User: The target is ribose-5-phosphate isomerase from Clostridiaceae.

Target sequence: MFCERKYENIINILCKAKGVSKKELMNVLEEEECEYLFFLLLKKYNCLDEERLMKDFNLKNVENKSKIAEEKFFVNHQFREGYFEVLNHIKKIG

Starting nanobody, numbered sequentially along the chain: QVQLVESGGGLVQAGDSLRLSCAASGLTSSIKTMGWFRQAPGREREFVASIAVELGFTYGTDSVKGRFAISRDNAKNTMYLQMNSLKPEDTAVYYCAAAESFRTGDKYDYWGQGTQVTVSS

The two are predicted to dock like this:
Amino acid sequence: MFCERKYENIINILCKAKGVSKKELMNVLEEEECEYLFFLLLKKYNCLDEERLMKDFNLKNVENKSKIAEEKFFVNHQFREGYFEVLNHIKKIG
Amino acid sequence: QVQLVESGGGLVQAGDSLRLSCAASGLTSSIKTMGWFRQAPGREREFVASIAVELGFTYGTDSVKGRFAISRDNAKNTMYLQMNSLKPEDTAVYYCAAAESFRTGDKYDYWGQGTQVTVSS
Repeated sequence: MFCERKYENIINILCKAKGVSKKELMNVLEEEECEYLFFLLLKKYNCLDEERLMKDFNLKNVENKSKIAEEKFFVNHQFREGYFEVLNHIKKIG
Repeated sequence: QVQLVESGGGLVQAGDSLRLSCAASGLTSSIKTMGWFRQAPGREREFVASIAVELGFTYGTDSVKGRFAISRDNAKNTMYLQMNSLKPEDTAVYYCAAAESFRTGDKYDYWGQGTQVTVSS
């Protein structure tokens, strides 16, 4: 179930954790691995919404890409470690 | 001690749906992945799908993509395999398994005894 407040809080926390504005976050998300990590973080908190991500970040094919990201999490150790590293950062700021 | 018990198997017609359950007890925090495997007569056991226990991320083999969905109810320590649009080639003994690492196929650390699914044409 999508939660508007949780979605916005995650974005704000991520911007603080990365030291970037929301506009700068859009540029960060142009990198495939960053986009995939973003989708997994949103999925963990039940805030993955294709219409909203298109509107806010011009992100497309969210459902398909998030599935690819989940698969990458299972098969790629370095990607998985990167996910946990960002997740731990978010929990610290929290 | 980790124990896994499958249920929900049976005899169905092609095109039908079934939901398998795997009741888990004794799970420790070291368990990272649960999964479903299947073995048809005369064939090697094959990976079907897996789920990251805490995170809920899933992975499914190509042969069942779009037809099978793995899920888990953390409160009940129960994993499910929803099987839709069943085909005769899905006939197999289905096994629940758990692993202390993130993985898809191969070596899992704990196994159930299996539940039979038979799909007739």

Advisor: All structures and changes in binding here are predicted, not measured.

User: Binder Phe57, in CDR2, rests against target Leu40, Lys43, Glu70, Phe73 and Tyr83, while Arg103, in CDR3, grazes target Phe74. What does Phe57→Trp/Arg103→Ser do to complex formation?

Advisor: It is predicted to be about unaffected, so the starting design remains the reference. Trp57 meets the same residues, suggesting room for a larger ring, while Ser103 makes no steady contact.

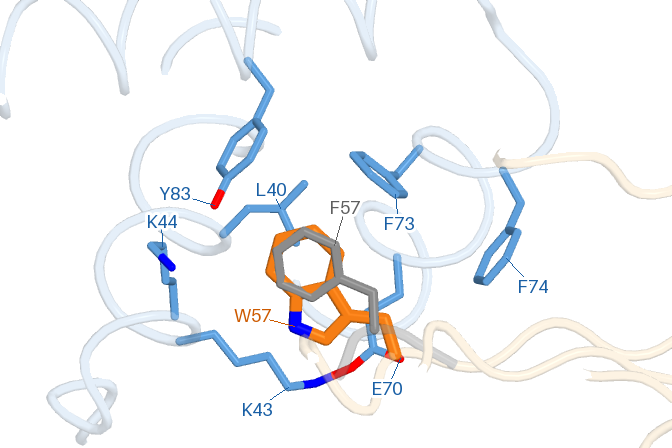
Phe57→Trp near target Leu40, Phe73 and Tyr83, with the old side chain gray, the new one orange and target residues blue. Dashes in these pictures mark polar contacts in a single prediction; the text goes by what most predictions agree on, which may be fewer bonds.

User: Binder Thr33 brushes target Phe74, Thr58 hydrogen-bonds to target Glu70, and Phe102 lies against target Phe73, Arg80 and Phe84. Is Thr33→Tyr/Thr58→Phe/Phe102→Arg tolerated without loss of affinity?

Advisor: No, predicted affinity falls sharply, and no reliable binding arrangement emerges. Arginine may be unwelcome beside target Arg80, but the mutations' effects cannot be separated.

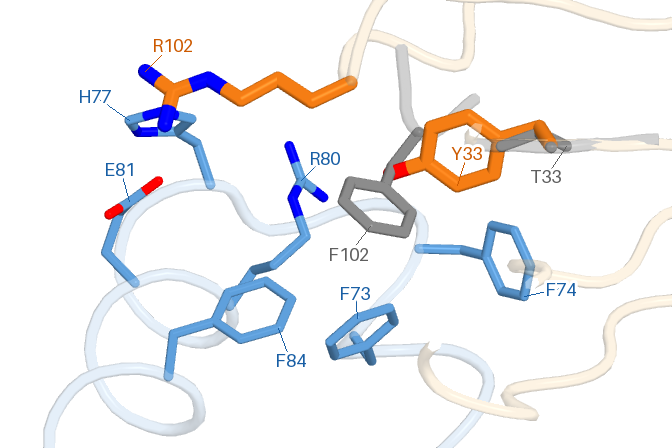
Phe102→Arg and Thr33→Tyr overlaid on the earlier pose, near target Phe74, Arg80 and Phe84.

User: Binder Leu55, in CDR2, touches target Phe73, Tyr83 and Phe84. Could Leu55→Pro give a tighter hold?

Advisor: No, the modelled hold stays similar, and the reference stands. Proline keeps only target Phe73, so leucine's other contacts appear dispensable.

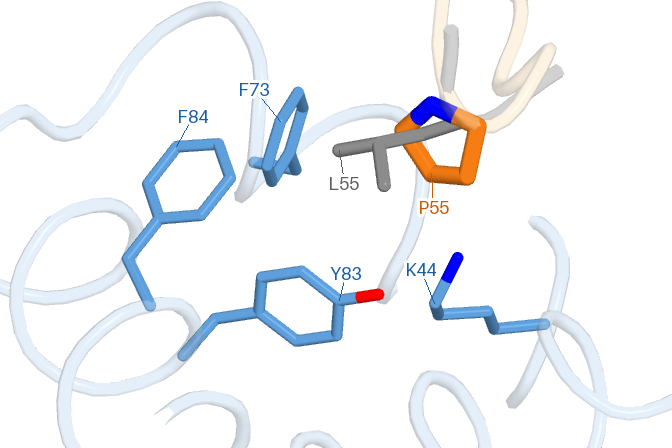
Leu55→Pro near target Phe73, Tyr83 and Phe84.

User: Binder Ile51 skims target Phe74, and Phe57 covers the patch around target Leu40, Phe73 and Tyr83. What would you expect Ile51→Leu/Phe57→Leu to do to binding?

Advisor: It is expected to weaken it greatly, leaving the binder's placement uncertain. Leucine may cover that patch less well than a flat ring, though the change at 51 could also matter.

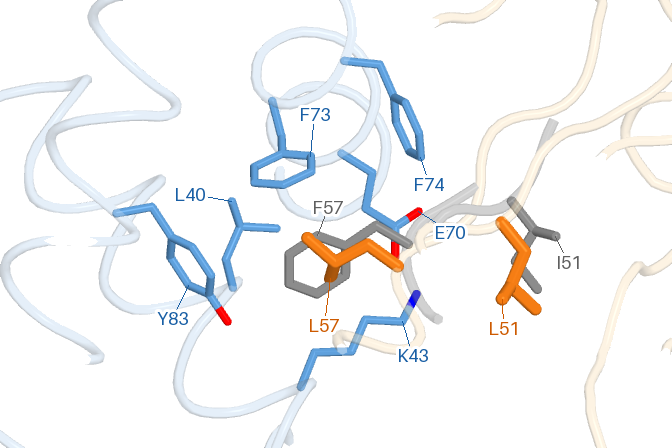
Ile51→Leu/Phe57→Leu near target Leu40, Phe73, Phe74 and Tyr83.

User: Binder Thr104, in CDR3, leans on target Phe74, which Arg103 only grazes, and Phe57 occupies its usual patch. Predict the effect of Phe57→Trp/Arg103→Ser/Thr104→Pro on complex formation.

Advisor: Complex formation is predicted to be favoured, and this variant becomes the reference. Trp57 keeps the patch, Ser103 lightly touches target Phe74 and Arg80, and Pro104 meets target Phe74 and Val75. The first two mutations were neutral together, so proline appears decisive in this background, perhaps by stiffening CDR3 against a nonpolar surface.

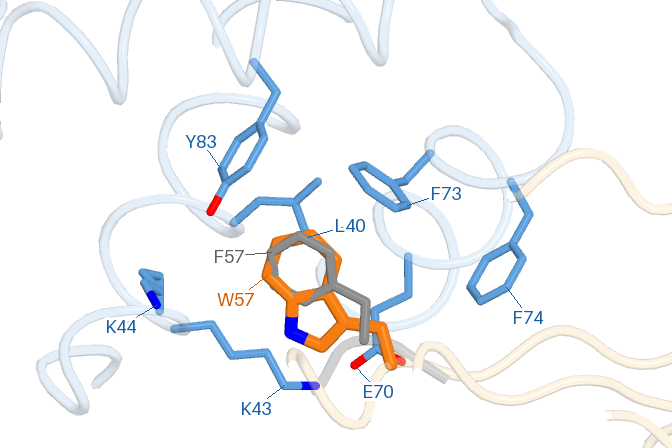
Phe57→Trp among target Leu40, Lys43, Glu70, Phe73 and Tyr83.

User: In CDR2, Thr58 now hydrogen-bonds to target Lys67 and Glu70, and Tyr59 lies over target Glu71, Phe74 and Val75. Is Thr58→Ile/Tyr59→His tolerated?

Advisor: No, much of the computed affinity is lost. Ile58 keeps the backbone hydrogen bond to target Glu70 but loses Lys67, while His59 gains a hydrogen bond to target Glu71 but loses Val75. The new bond apparently cannot compensate for removing threonine's hydroxyl and shrinking the ring together.

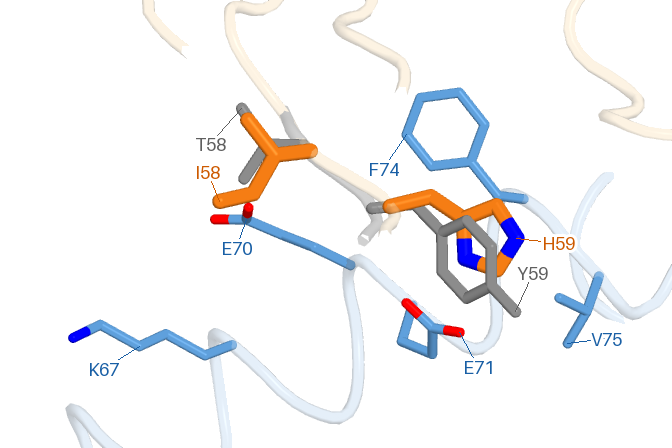
Thr58→Ile/Tyr59→His near target Lys67, Glu70, Glu71 and Val75.

User: Binder Trp57 and Phe102 share target Phe73, with the former also reaching target Tyr83 and the latter Arg80 and Phe84. What should Trp57→Phe/Phe102→Ser do to binding strength?

Advisor: Probably weaken it severely, as the prediction is far worse and gives no dependable pose. Phenylalanine served about as well as tryptophan at 57 earlier, so losing the ring at 102 is the likelier cause, though it is not isolated here.

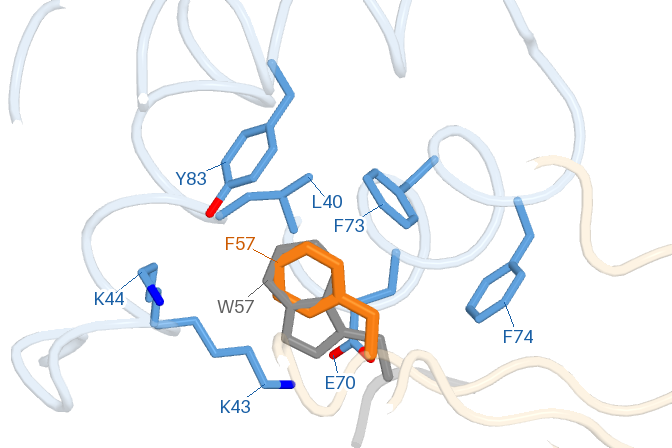
Trp57→Phe near target Leu40, Phe73 and Tyr83.

User: Binder Ser103 only just reaches target Phe74 and Arg80. Could Ser103→Asp tighten the hold?

Advisor: No, the predicted hold is far looser. Aspartate makes the same light contacts, with no salt bridge to target Arg80, and binder Pro104 slips off target Val75. These small shifts do not explain so large a loss.

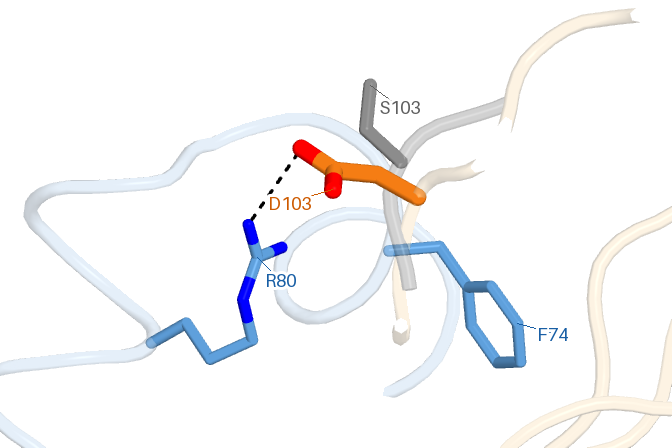
Ser103→Asp beside target Phe74 and Arg80.

User: Binder Ala52, in CDR2, grazes target Phe74. How does Ala52→Val affect complex formation?

Advisor: It is predicted to be strongly disfavoured, with no well-defined complex. There may be too little room here for a branched side chain.

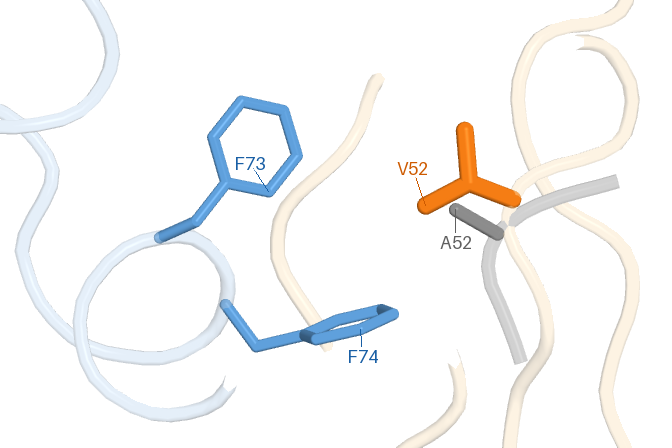
Ala52→Val beside target Phe73 and Phe74.

User: Binder Thr33, in CDR1, brushes target Phe74, while Glu100, in CDR3, has no steady target contact. Does Thr33→Ser/Glu100→Arg preserve affinity?

Advisor: Yes, predicted affinity even improves, making this the reference. Neither new residue steadily touches the target, so contacts do not explain the gain. Binder Pro104 again loses target Val75, suggesting that this contact is not essential.

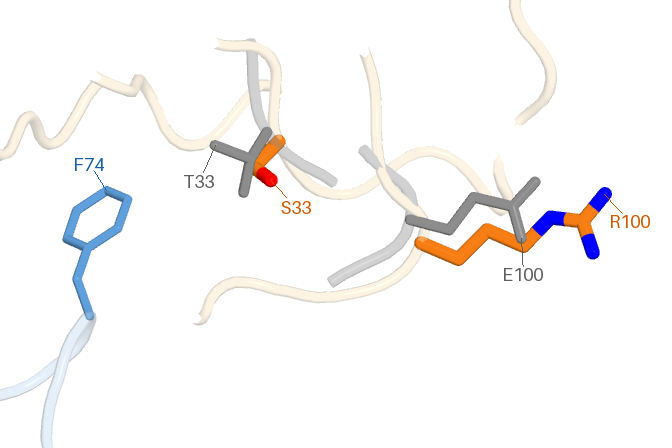
Thr33→Ser/Glu100→Arg with target Phe74.

User: Binder Trp57 covers the patch around target Phe73, Thr58 hydrogen-bonds to target Lys67 and Glu70, and Ser103 skims target Phe74 and Arg80. What would you expect from Trp57→Tyr/Thr58→Gln/Ser103→Trp?

Advisor: Much weaker binding is expected, and the pose is too uncertain to assign contacts. Longer side chains at 58 and 103 may crowd the interface, but no single mutation can be blamed.

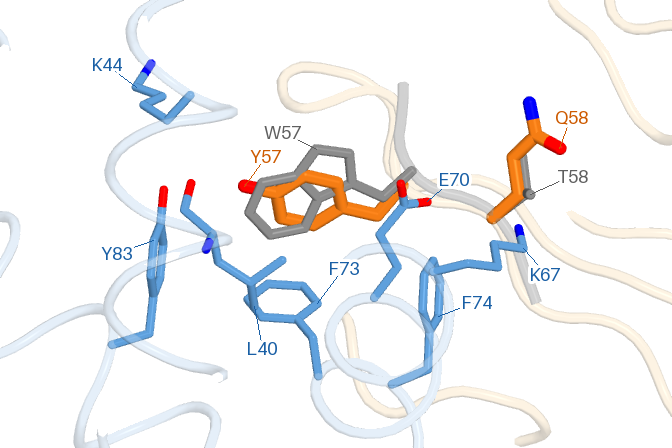
Trp57→Tyr and Thr58→Gln overlaid on the earlier pose, near target Lys67, Glu70 and Phe73.

User: Binder Tyr59 sits on target Glu71, Phe74 and Val75, and Ser103 still skims target Phe74 and Arg80. Could Tyr59→Leu/Ser103→Asn give a tighter hold?

Advisor: No, the modelled hold is much looser, without a trustworthy pose. Leucine may lack the ring's broad surface, or asparagine may fit as poorly as the similarly shaped aspartate.

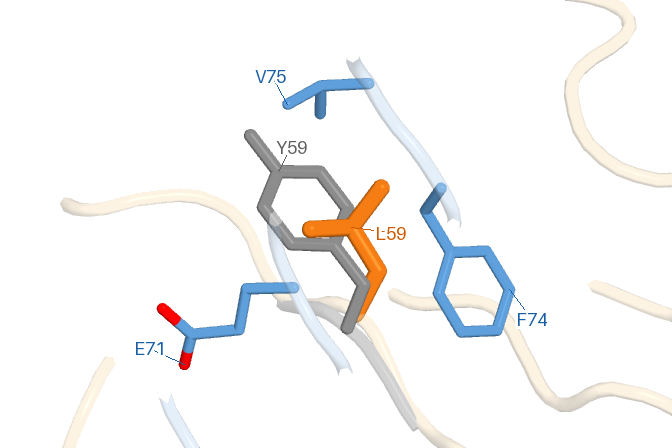
Tyr59→Leu overlaid on the earlier pose, near target Glu71, Phe74 and Val75.

User: Binder Thr58 and Tyr59 together engage target Lys67, Glu70, Glu71, Phe74 and Val75. Predict the outcome of Thr58→Tyr/Tyr59→Phe.

Advisor: Complex formation is predicted to be heavily disfavoured, and the binder finds no convincing position. A bulky ring may disrupt the hydrogen bonds at 58, though losing the hydroxyl at 59 could contribute.

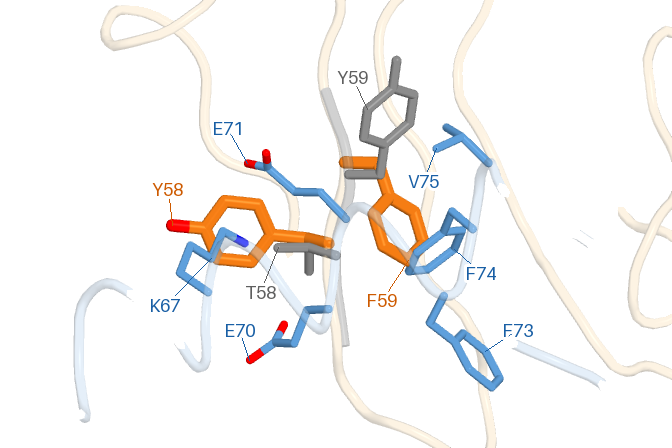
Thr58→Tyr/Tyr59→Phe overlaid on the earlier pose, near target Lys67, Glu70, Glu71 and Phe74.

User: In CDR2, Ser50 now lightly touches target Phe74, and Leu55 rests on target Phe73. Is Ser50→Tyr/Leu55→Val tolerated?

Advisor: No, computed affinity drops steeply, and the pose is unresolved. Since position 55 accepted proline, crowding by Tyr50 is a plausible but unproven cause.

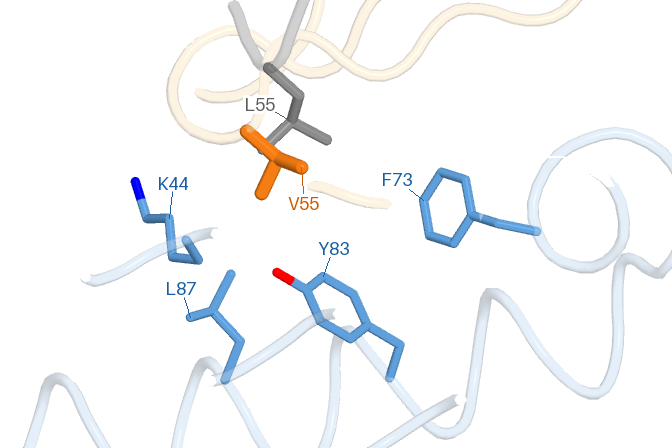
Leu55→Val near target Lys44, Phe73 and Tyr83.

User: With binder Leu55 still against target Phe73, what would Leu55→Glu do to binding, if anything?

Advisor: It is predicted to strengthen it, and this variant becomes the reference. Glu55 only grazes target Phe73 and Phe84, but binder Glu54 gains a salt bridge to target Lys44, and binder Ala52 settles against target Phe74. The benefit may come from a repositioned loop carrying more negative charge near that lysine.

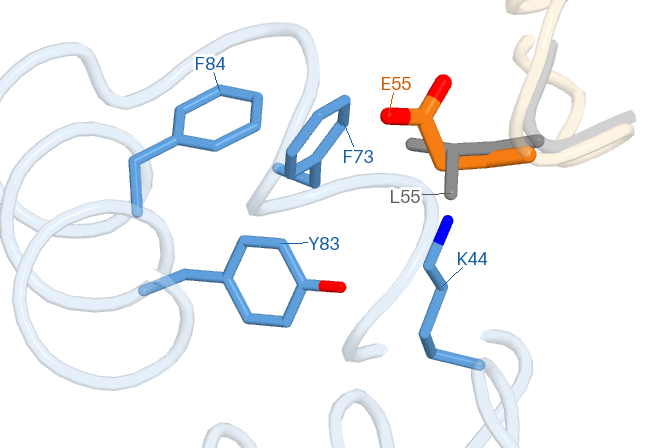
Leu55→Glu near target Lys44, Phe73 and Phe84.

User: Binder Phe102, in CDR3, nestles against target Phe73, Arg80 and Phe84. Could Phe102→Val tighten the hold?

Advisor: No, the predicted hold is looser, so the reference stays. Valine keeps target Phe73 and Arg80 but loses Phe84, suggesting that this site needs reach as well as hydrophobicity.

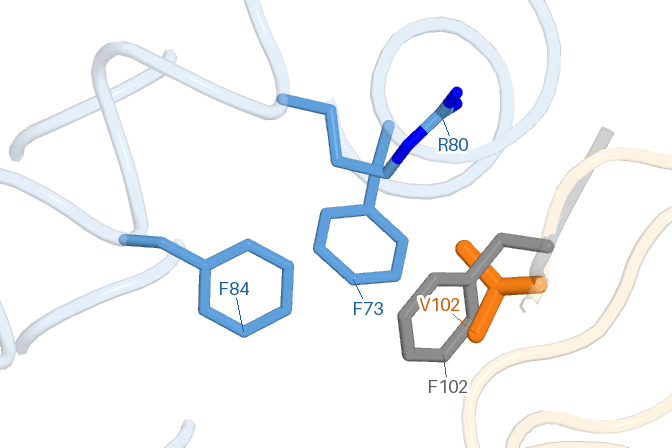
Phe102→Val beside target Phe73, Arg80 and Phe84.

User: Which design is best overall, and what does this target want from a binder?

Advisor: The best carries Thr33→Ser/Leu55→Glu/Phe57→Trp/Glu100→Arg/Arg103→Ser/Thr104→Pro. It is predicted to bind far better than the start, with a confidently modelled interface.

Final sequence: QVQLVESGGGLVQAGDSLRLSCAASGLTSSIKSMGWFRQAPGREREFVASIAVEEGWTYGTDSVKGRFAISRDNAKNTMYLQMNSLKPEDTAVYYCAAARSFSPGDKYDYWGQGTQVTVSS

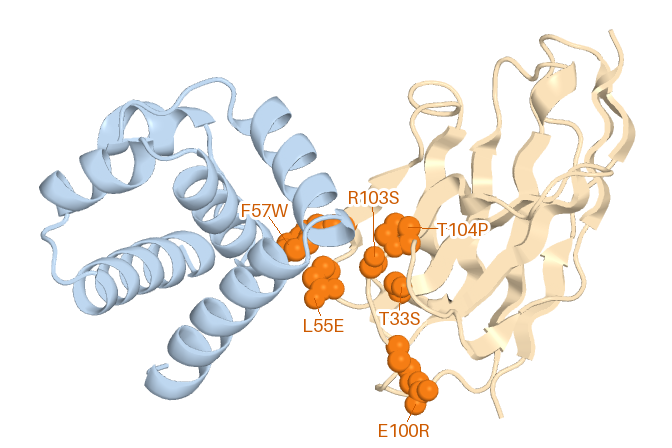
The final complex, with the target pale blue, the binder pale orange and the mutated side chains as orange spheres.

The predictions favour aromatic rings spread over the helical surface around target Phe73 and Phe74: tryptophan or phenylalanine at binder position 57, tyrosine at 59 and phenylalanine at 102. Polar links surround them, with binder Thr58 making a backbone hydrogen bond to target Glu70, and binder Glu54 and Lys65 forming salt bridges with target Lys44 and Glu71, respectively.

Elsewhere on the binder, they favour proline at 104, glutamate at 55 and the Ser33/Arg100 pair, although these make little direct contact in the final model. They argue against valine at 52 or 102 and aspartate at 103. Bulk at 50 and replacements of Thr58 or Tyr59 also look risky, though that evidence comes only from combined mutations.